Biochemist: How does an antibody grip a surface where greasy side chains lie among charges and exposed backbone? That is the problem on the bacterial molybdopterin synthase sulfur carrier subunit.

The target: MNLTIKYYAFLRDKAGVSSEVIDVDIRTAEELYNLLNEKYQFQIDKSQLRVAVNDEFVDFNTSLVGNDKVVFIPPVAGG

The starting Fv: VH: EVQLVESGGGLVKPGGSLKLSCAASGFTFSDYSMSWVRQTPEKRLEWVAMISDDGSSTYYPDSVKGRFTISRDNAKNTLYLQMSSLRSEDTAMYYCARLEFTNVPAYWGQGTLVTVSS VL: DIQMTQSPASQSASLGESVTITCLASQTIYFGLAWYQQKPGKSPQLLIYAADFLADGVPSRFSGSGSGTKFSFKISSLQAEDFVSYYCQQYNSKRKTFGGGTKLEIK

A model of the two together, with the target as the first chain:
Amino acid sequence: MNLTIKYYAFLRDKAGVSSEVIDVDIRTAEELYNLLNEKYQFQIDKSQLRVAVNDEFVDFNTSLVGNDKVVFIPPVAGG
Amino acid sequence: EVQLVESGGGLVKPGGSLKLSCAASGFTFSDYSMSWVRQTPEKRLEWVAMISDDGSSTYYPDSVKGRFTISRDNAKNTLYLQMSSLRSEDTAMYYCARLEFTNVPAYWGQGTLVTVSS
Amino acid sequence: DIQMTQSPASQSASLGESVTITCLASQTIYFGLAWYQQKPGKSPQLLIYAADFLADGVPSRFSGSGSGTKFSFKISSLQAEDFVSYYCQQYNSKRKTFGGGTKLEIK
């Protein structure tokens, strides 16, 4: 399925792009994260992130469908 | 540094029109969705418009839908709010905001005051 | 629209104390909740996003918690500059809504 992925903060730095369209064979946001984590070596557990699909926060076990926009939201380093 | 500078506020009679501008600098404007948020004299914060980074999608609450139009010119790094059929309840400080992380207003300008009075 | 009920509307406290402000959403917003500080004469400033993630440059004495419908914002060890106004905002939908605000006053 085709998905649009948007990256912020250190996830953007690791991916080298702010967004991308990918064609992948996965079912859930968790599976998507595992694939991208392996590809880009984000090296952060999904428990430290939030995920949104089509601008709505969801659980990582949420099923994805073609043309979904997926955003993994990290904490930022701060004071 | 992210800078957002609103302008175009002023005094207008009920039923009148006004166009607000927001000049953006210090970031790649075309990478970000943008929003207008207003603060009433009673200090209530109200969202009034949102526009996608490429301008293809716009969103409004029912209170302003049909009267307000958000637009952007990415070549000029400028966000706009066209207001028409203005009412006294539209009196507020109008803020331009850059949206982050699934559309949270993260950076705000200093605002421009709109007063709707007979 | 999703209603946000913020409480209290005002709160008195002394320097060095801790305070907690709450927001209740009329329906689940998952983690789609932000907290803002507004100093007199200034625009709002983002402190917390995604319910409990600290925005860049924000001191660690500020924290958020909660998910779903019940959210809390805490300031530990109150400083003089903290006695200003605070707002929550849901952004889990495109039709964003704000809480009514809390004015924090020095005792």

Structural biologist: Every structure and outcome here is a computed prediction, with no laboratory measurement behind it. HC and LC mark the antibody's heavy and light chain residues, numbered sequentially along each chain; the others belong to the target.

Biochemist: Does LC G32R+K94E hurt or help binding?

Structural biologist: It is predicted to hurt badly, so the start remains the incumbent. LC G32 grazes target F57, and LC K94 forms a salt bridge with D55. The variant cannot be placed reliably. Crowding by arginine and repulsion of glutamate are both plausible causes.

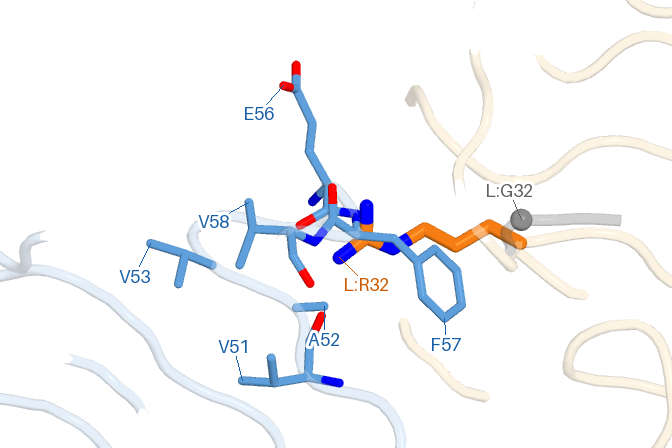
LC G32R is overlaid on the earlier pose, old residue gray and new orange, with target E56, F57 and V58 in blue. Dashes in these pictures mark polar contacts in a single prediction; a bond that most other predictions lack is treated as absent in the text.

Biochemist: Tighter or looser after HC F101M+T102V?

Structural biologist: Tighter in the model, and both mutations carry forward. HC M101 keeps the phenylalanine's contacts with target Y8 and I73 but loses V76. HC V102 retains A52, V71 and I73 and adds D55 and F57. Trading a hydroxyl for a methyl may suit those nonpolar strand residues, though neither mutation is isolated.

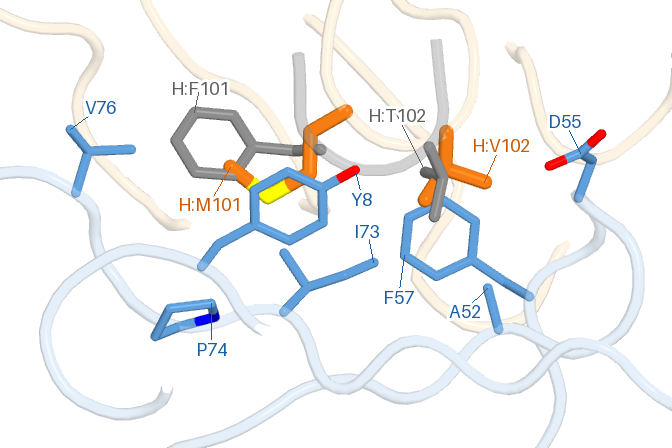
HC F101M+T102V is shown with target Y8, A52, F57 and I73.

Biochemist: Does LC F53L+Y91K weaken or strengthen the grip?

Structural biologist: It greatly weakens the predicted grip. In the incumbent, LC F53 lies against target L49, R50, I73, P74 and P75, while LC Y91 meets F57. No dependable arrangement emerges for the variant, so blaming lost aromatic packing is only an inference.

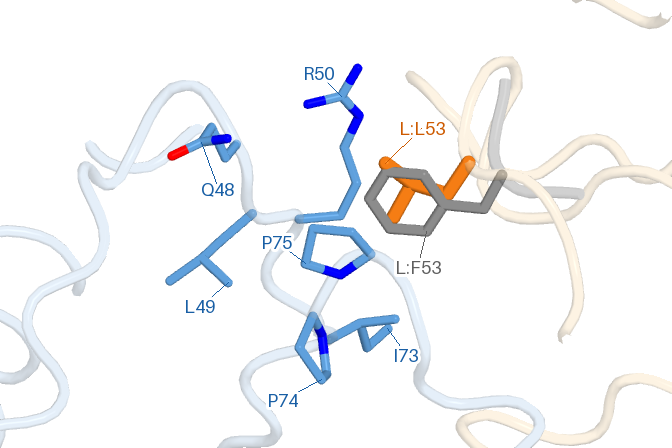
LC F53L is shown with target R50, I73, P74 and P75.

Biochemist: Is HC M101R + LC F53I an improvement or a liability?

Structural biologist: A severe predicted liability, again without a trustworthy pose. Arginine brings charge where HC M101 meets target Y8 and I73, and isoleucine removes the flat ring of LC F53. Either could be responsible.

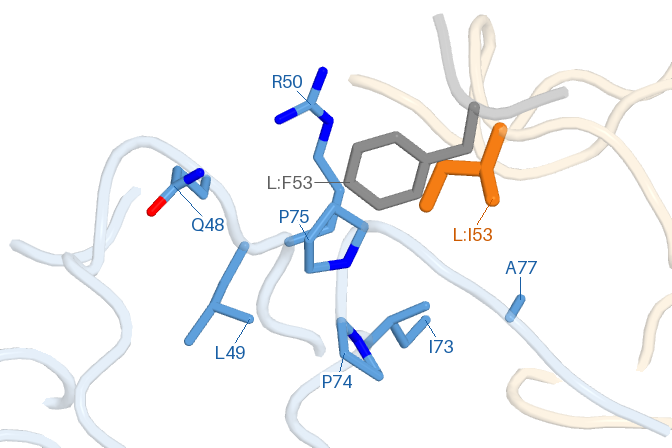
LC F53I is shown with target R50, I73 and P75.

Biochemist: Characterise the effect of LC F31L+F53L.

Structural biologist: Very unfavourable: computed binding suffers. LC L31 still meets target R50 and F57, but LC L53 only skims R50, I73, P74 and P75, suggesting a poor fit. New polar links from HC D31 and HC D53 to target K6, and from HC Y32 to R12, do not compensate.

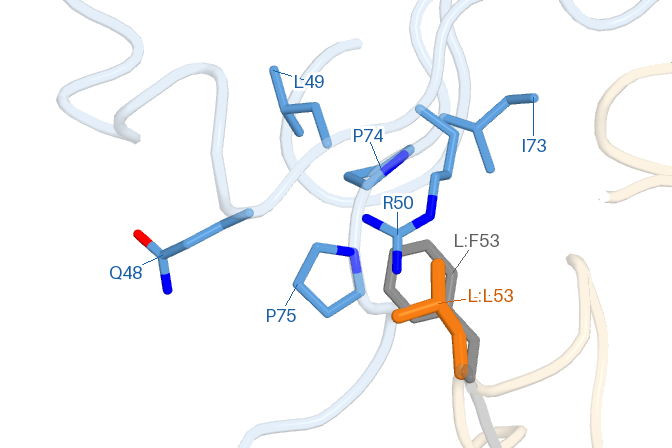
LC F53L appears beside target L49, R50, I73 and P74.

Biochemist: What would you expect from HC A106D + LC F31Y?

Structural biologist: Stronger predicted binding, and this becomes the incumbent. LC Y31 keeps a ring against target R50 and F57, while HC 106 has no stable target contact before or after. HC E100 now rests on Y8, perhaps through an adjustment of CDR-H3, but the mutated residues' own contacts don't explain the gain.

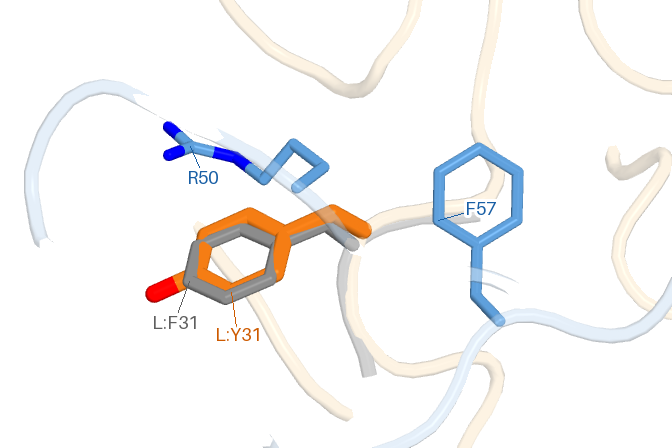
LC F31Y is shown with target R50 and F57.

Biochemist: Does LC F53L alone hurt or help?

Structural biologist: It hurts predicted binding. Of the ring's packing against target L49, R50, I73, P74 and P75, leucine preserves only P75. Hydrophobicity apparently cannot replace a broad, flat face.

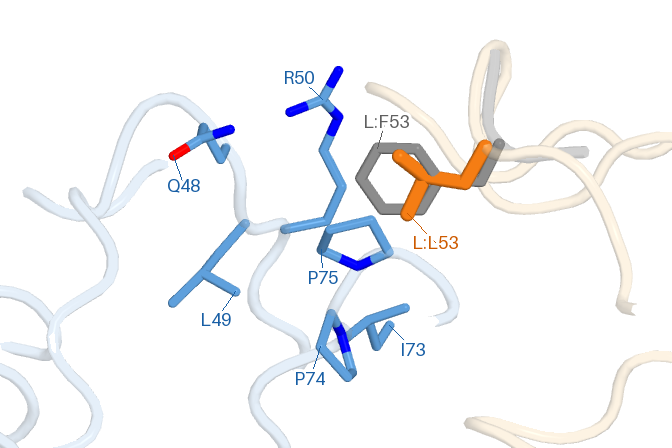
LC F53L is drawn with target R50, P74 and P75.

Biochemist: Tighter or looser after LC D56W+Y91A?

Structural biologist: Looser, as modelled. LC W56 settles against target V76, which aspartate only brushes, but LC A91 scarcely reaches F57. Losing the tyrosine ring may outweigh both that new packing and a new backbone hydrogen bond from HC M101 to Y8.

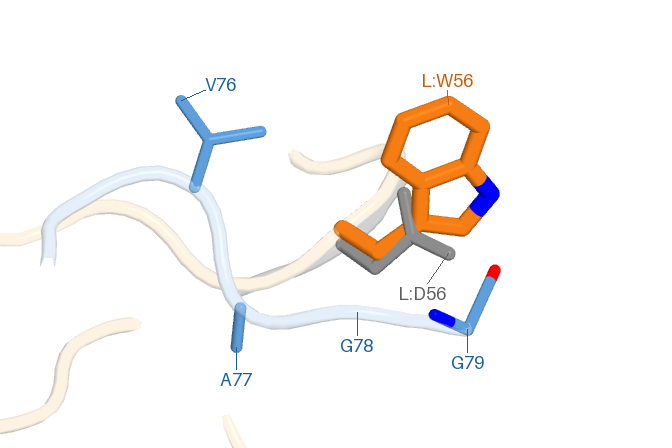
LC D56W is shown with target V76 and A77.

Biochemist: Does HC N103H + LC Y31M weaken or strengthen the grip?

Structural biologist: It weakens the computed grip. HC H103 engages target D55 more fully than asparagine does, and LC M31 retains R50 and F57, so the contacts offer no clear explanation. A ring may suit that arginine and phenylalanine better, but the histidine could also be at fault.

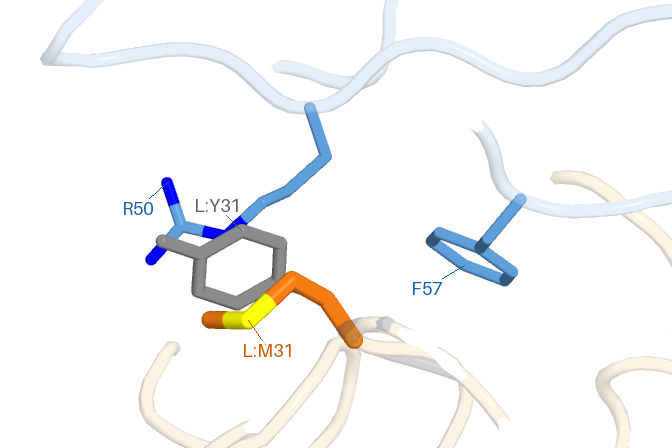
LC Y31M is shown with target R50 and F57.

Biochemist: Is LC F53I alone an improvement or a liability?

Structural biologist: A large predicted liability. LC I53 loses target L49, R50 and P75, and merely brushes I73, P74 and V76. LC Y49 also loses its hydrogen bond to the V76 backbone. The branched side chain seems to fit poorly and unsettle its neighbour.

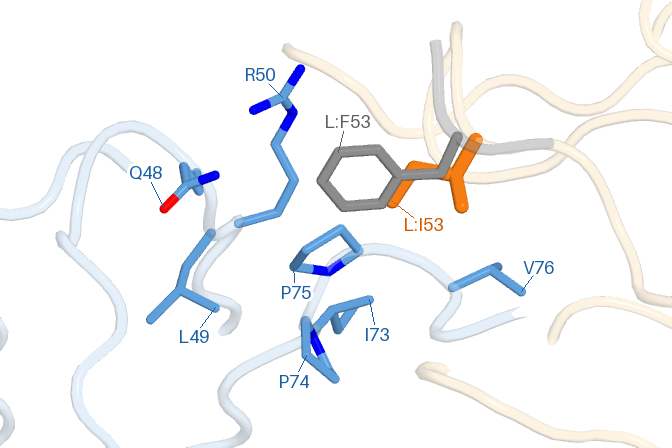
LC F53I is drawn with target I73, P74 and V76.

Biochemist: Characterise the effect of HC E100D+V102T.

Structural biologist: Strongly unfavourable in the prediction. The shorter HC D100 loses target Y8, and HC T102 keeps I73 but gives up A52, D55 and V71. LC Y49 also comes off I73. Reduced reach and added polarity may both contribute.

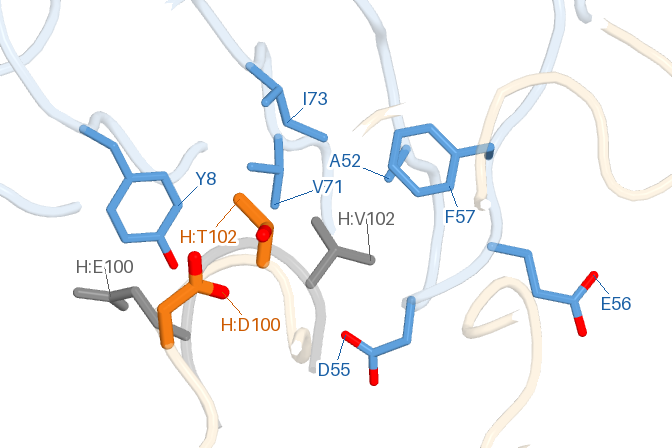
HC E100D+V102T is shown with target Y8, A52, V71 and I73.

Biochemist: What would you expect from LC I29L+Y30L?

Structural biologist: Probably nothing: predicted binding is about the same, and the incumbent stays. LC L29 loses a glancing contact with target F57, while LC L30 keeps F57 and V58 but drops D59. New CDR-L3 contacts along target D55 to F57 may offset those losses.

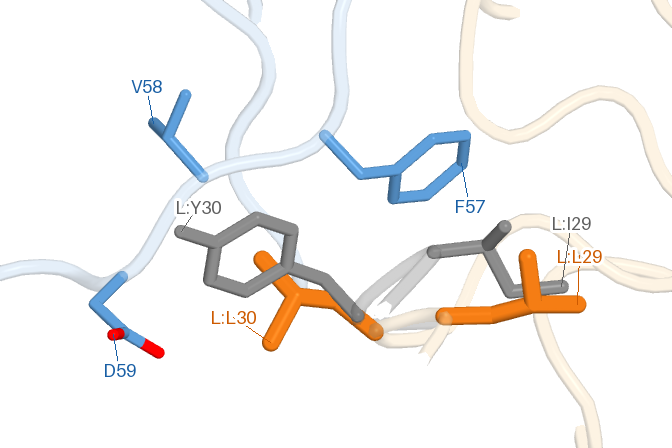
LC I29L+Y30L is shown with target F57, V58 and D59.

Biochemist: Does LC N92S hurt or help?

Structural biologist: It helps predicted binding and joins the incumbent. Asparagine leans on target F57 and hydrogen bonds to its backbone; with serine, the bond runs backbone to backbone. LC S93 gains contact with E56, and LC K94 bonds to the N54 backbone, although LC F53 loses L49. The smaller residue may let CDR-L3 lie closer.

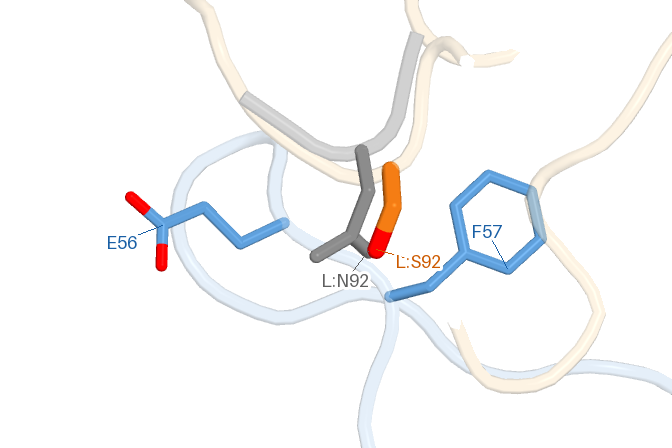
LC N92S is shown with target E56 and F57.

Biochemist: Tighter or looser after HC E100D + LC S92N?

Structural biologist: Much looser in the model. HC D100 hardly reaches target Y8. LC N92 restores its earlier arrangement at F57, and the neighbouring contacts with E56 and N54 vanish. That undoes a favourable mutation, and shortening the glutamate may add to the cost.

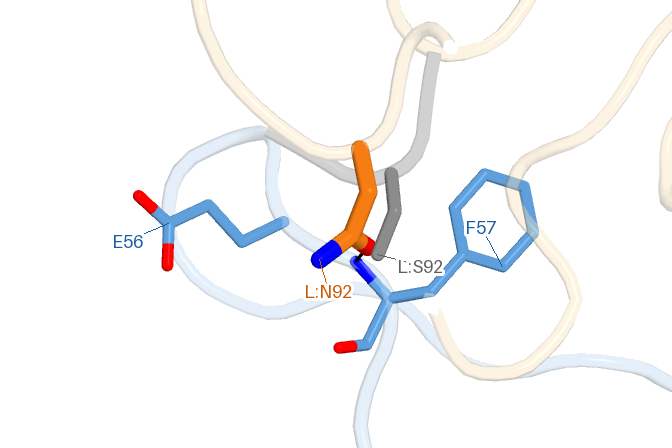
LC S92N is shown with target E56 and F57.

Biochemist: Does LC F53Y+S93Y weaken or strengthen the grip?

Structural biologist: It is predicted to weaken it. LC Y53 keeps the ring's packing and adds hydrogen bonds to target R50 and the Q48 backbone, while LC Y93 largely loses serine's contact with E56. Bulk at LC 93 or the cost of desolvating the new LC 53 hydroxyl could explain this; the pair cannot distinguish them.

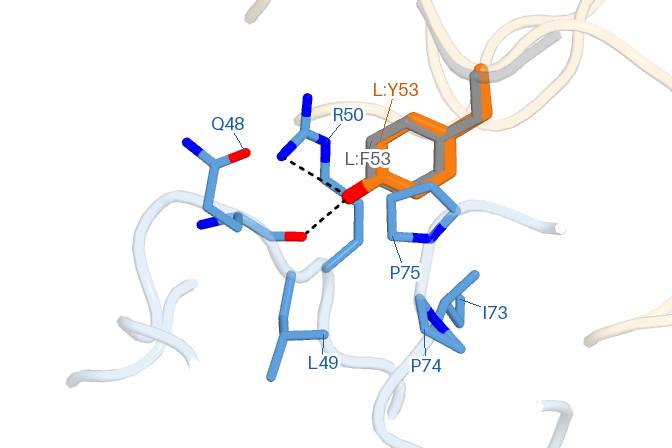
LC F53Y is shown with target Q48, R50 and I73.

Biochemist: Which design comes out best?

Structural biologist: The one carrying HC F101M+T102V+A106D and LC F31Y+N92S. Its predicted binding is far better than the start's, with a confidently modelled interface.

Its sequence: VH: EVQLVESGGGLVKPGGSLKLSCAASGFTFSDYSMSWVRQTPEKRLEWVAMISDDGSSTYYPDSVKGRFTISRDNAKNTLYLQMSSLRSEDTAMYYCARLEMVNVPDYWGQGTLVTVSS VL: DIQMTQSPASQSASLGESVTITCLASQTIYYGLAWYQQKPGKSPQLLIYAADFLADGVPSRFSGSGSGTKFSFKISSLQAEDFVSYYCQQYSSKRKTFGGGTKLEIK

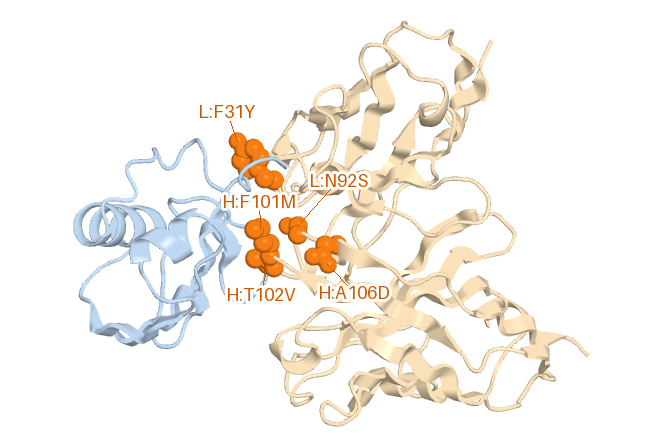
The final complex has the target pale blue, the binder pale orange and the side chains changed from the start as orange spheres.

Biochemist: So what does this target want from a binder?

Structural biologist: The predictions favour phenylalanine at LC 53, spread across target R50, I73, P74 and P75. Nearby, LC D52 pairs with R50, and LC Y49 hydrogen bonds to the P74 and V76 backbone, though neither is varied. They also favour a small serine at LC 92, with its backbone bonded to that of target F57.

Paired mutations give less certain support for nonpolar HC M101 and HC V102 over target Y8, A52, V71 and I73, for glutamate's reach at HC 100, and for aromatic rings at LC 31 and LC 91 around F57. LC 30 appears more tolerant.

The clearest thing to avoid is leucine or isoleucine at LC 53. The predictions also suggest caution with positive charge at HC 101, LC 32 or LC 91, an acid at LC 94, and bulk at LC 93.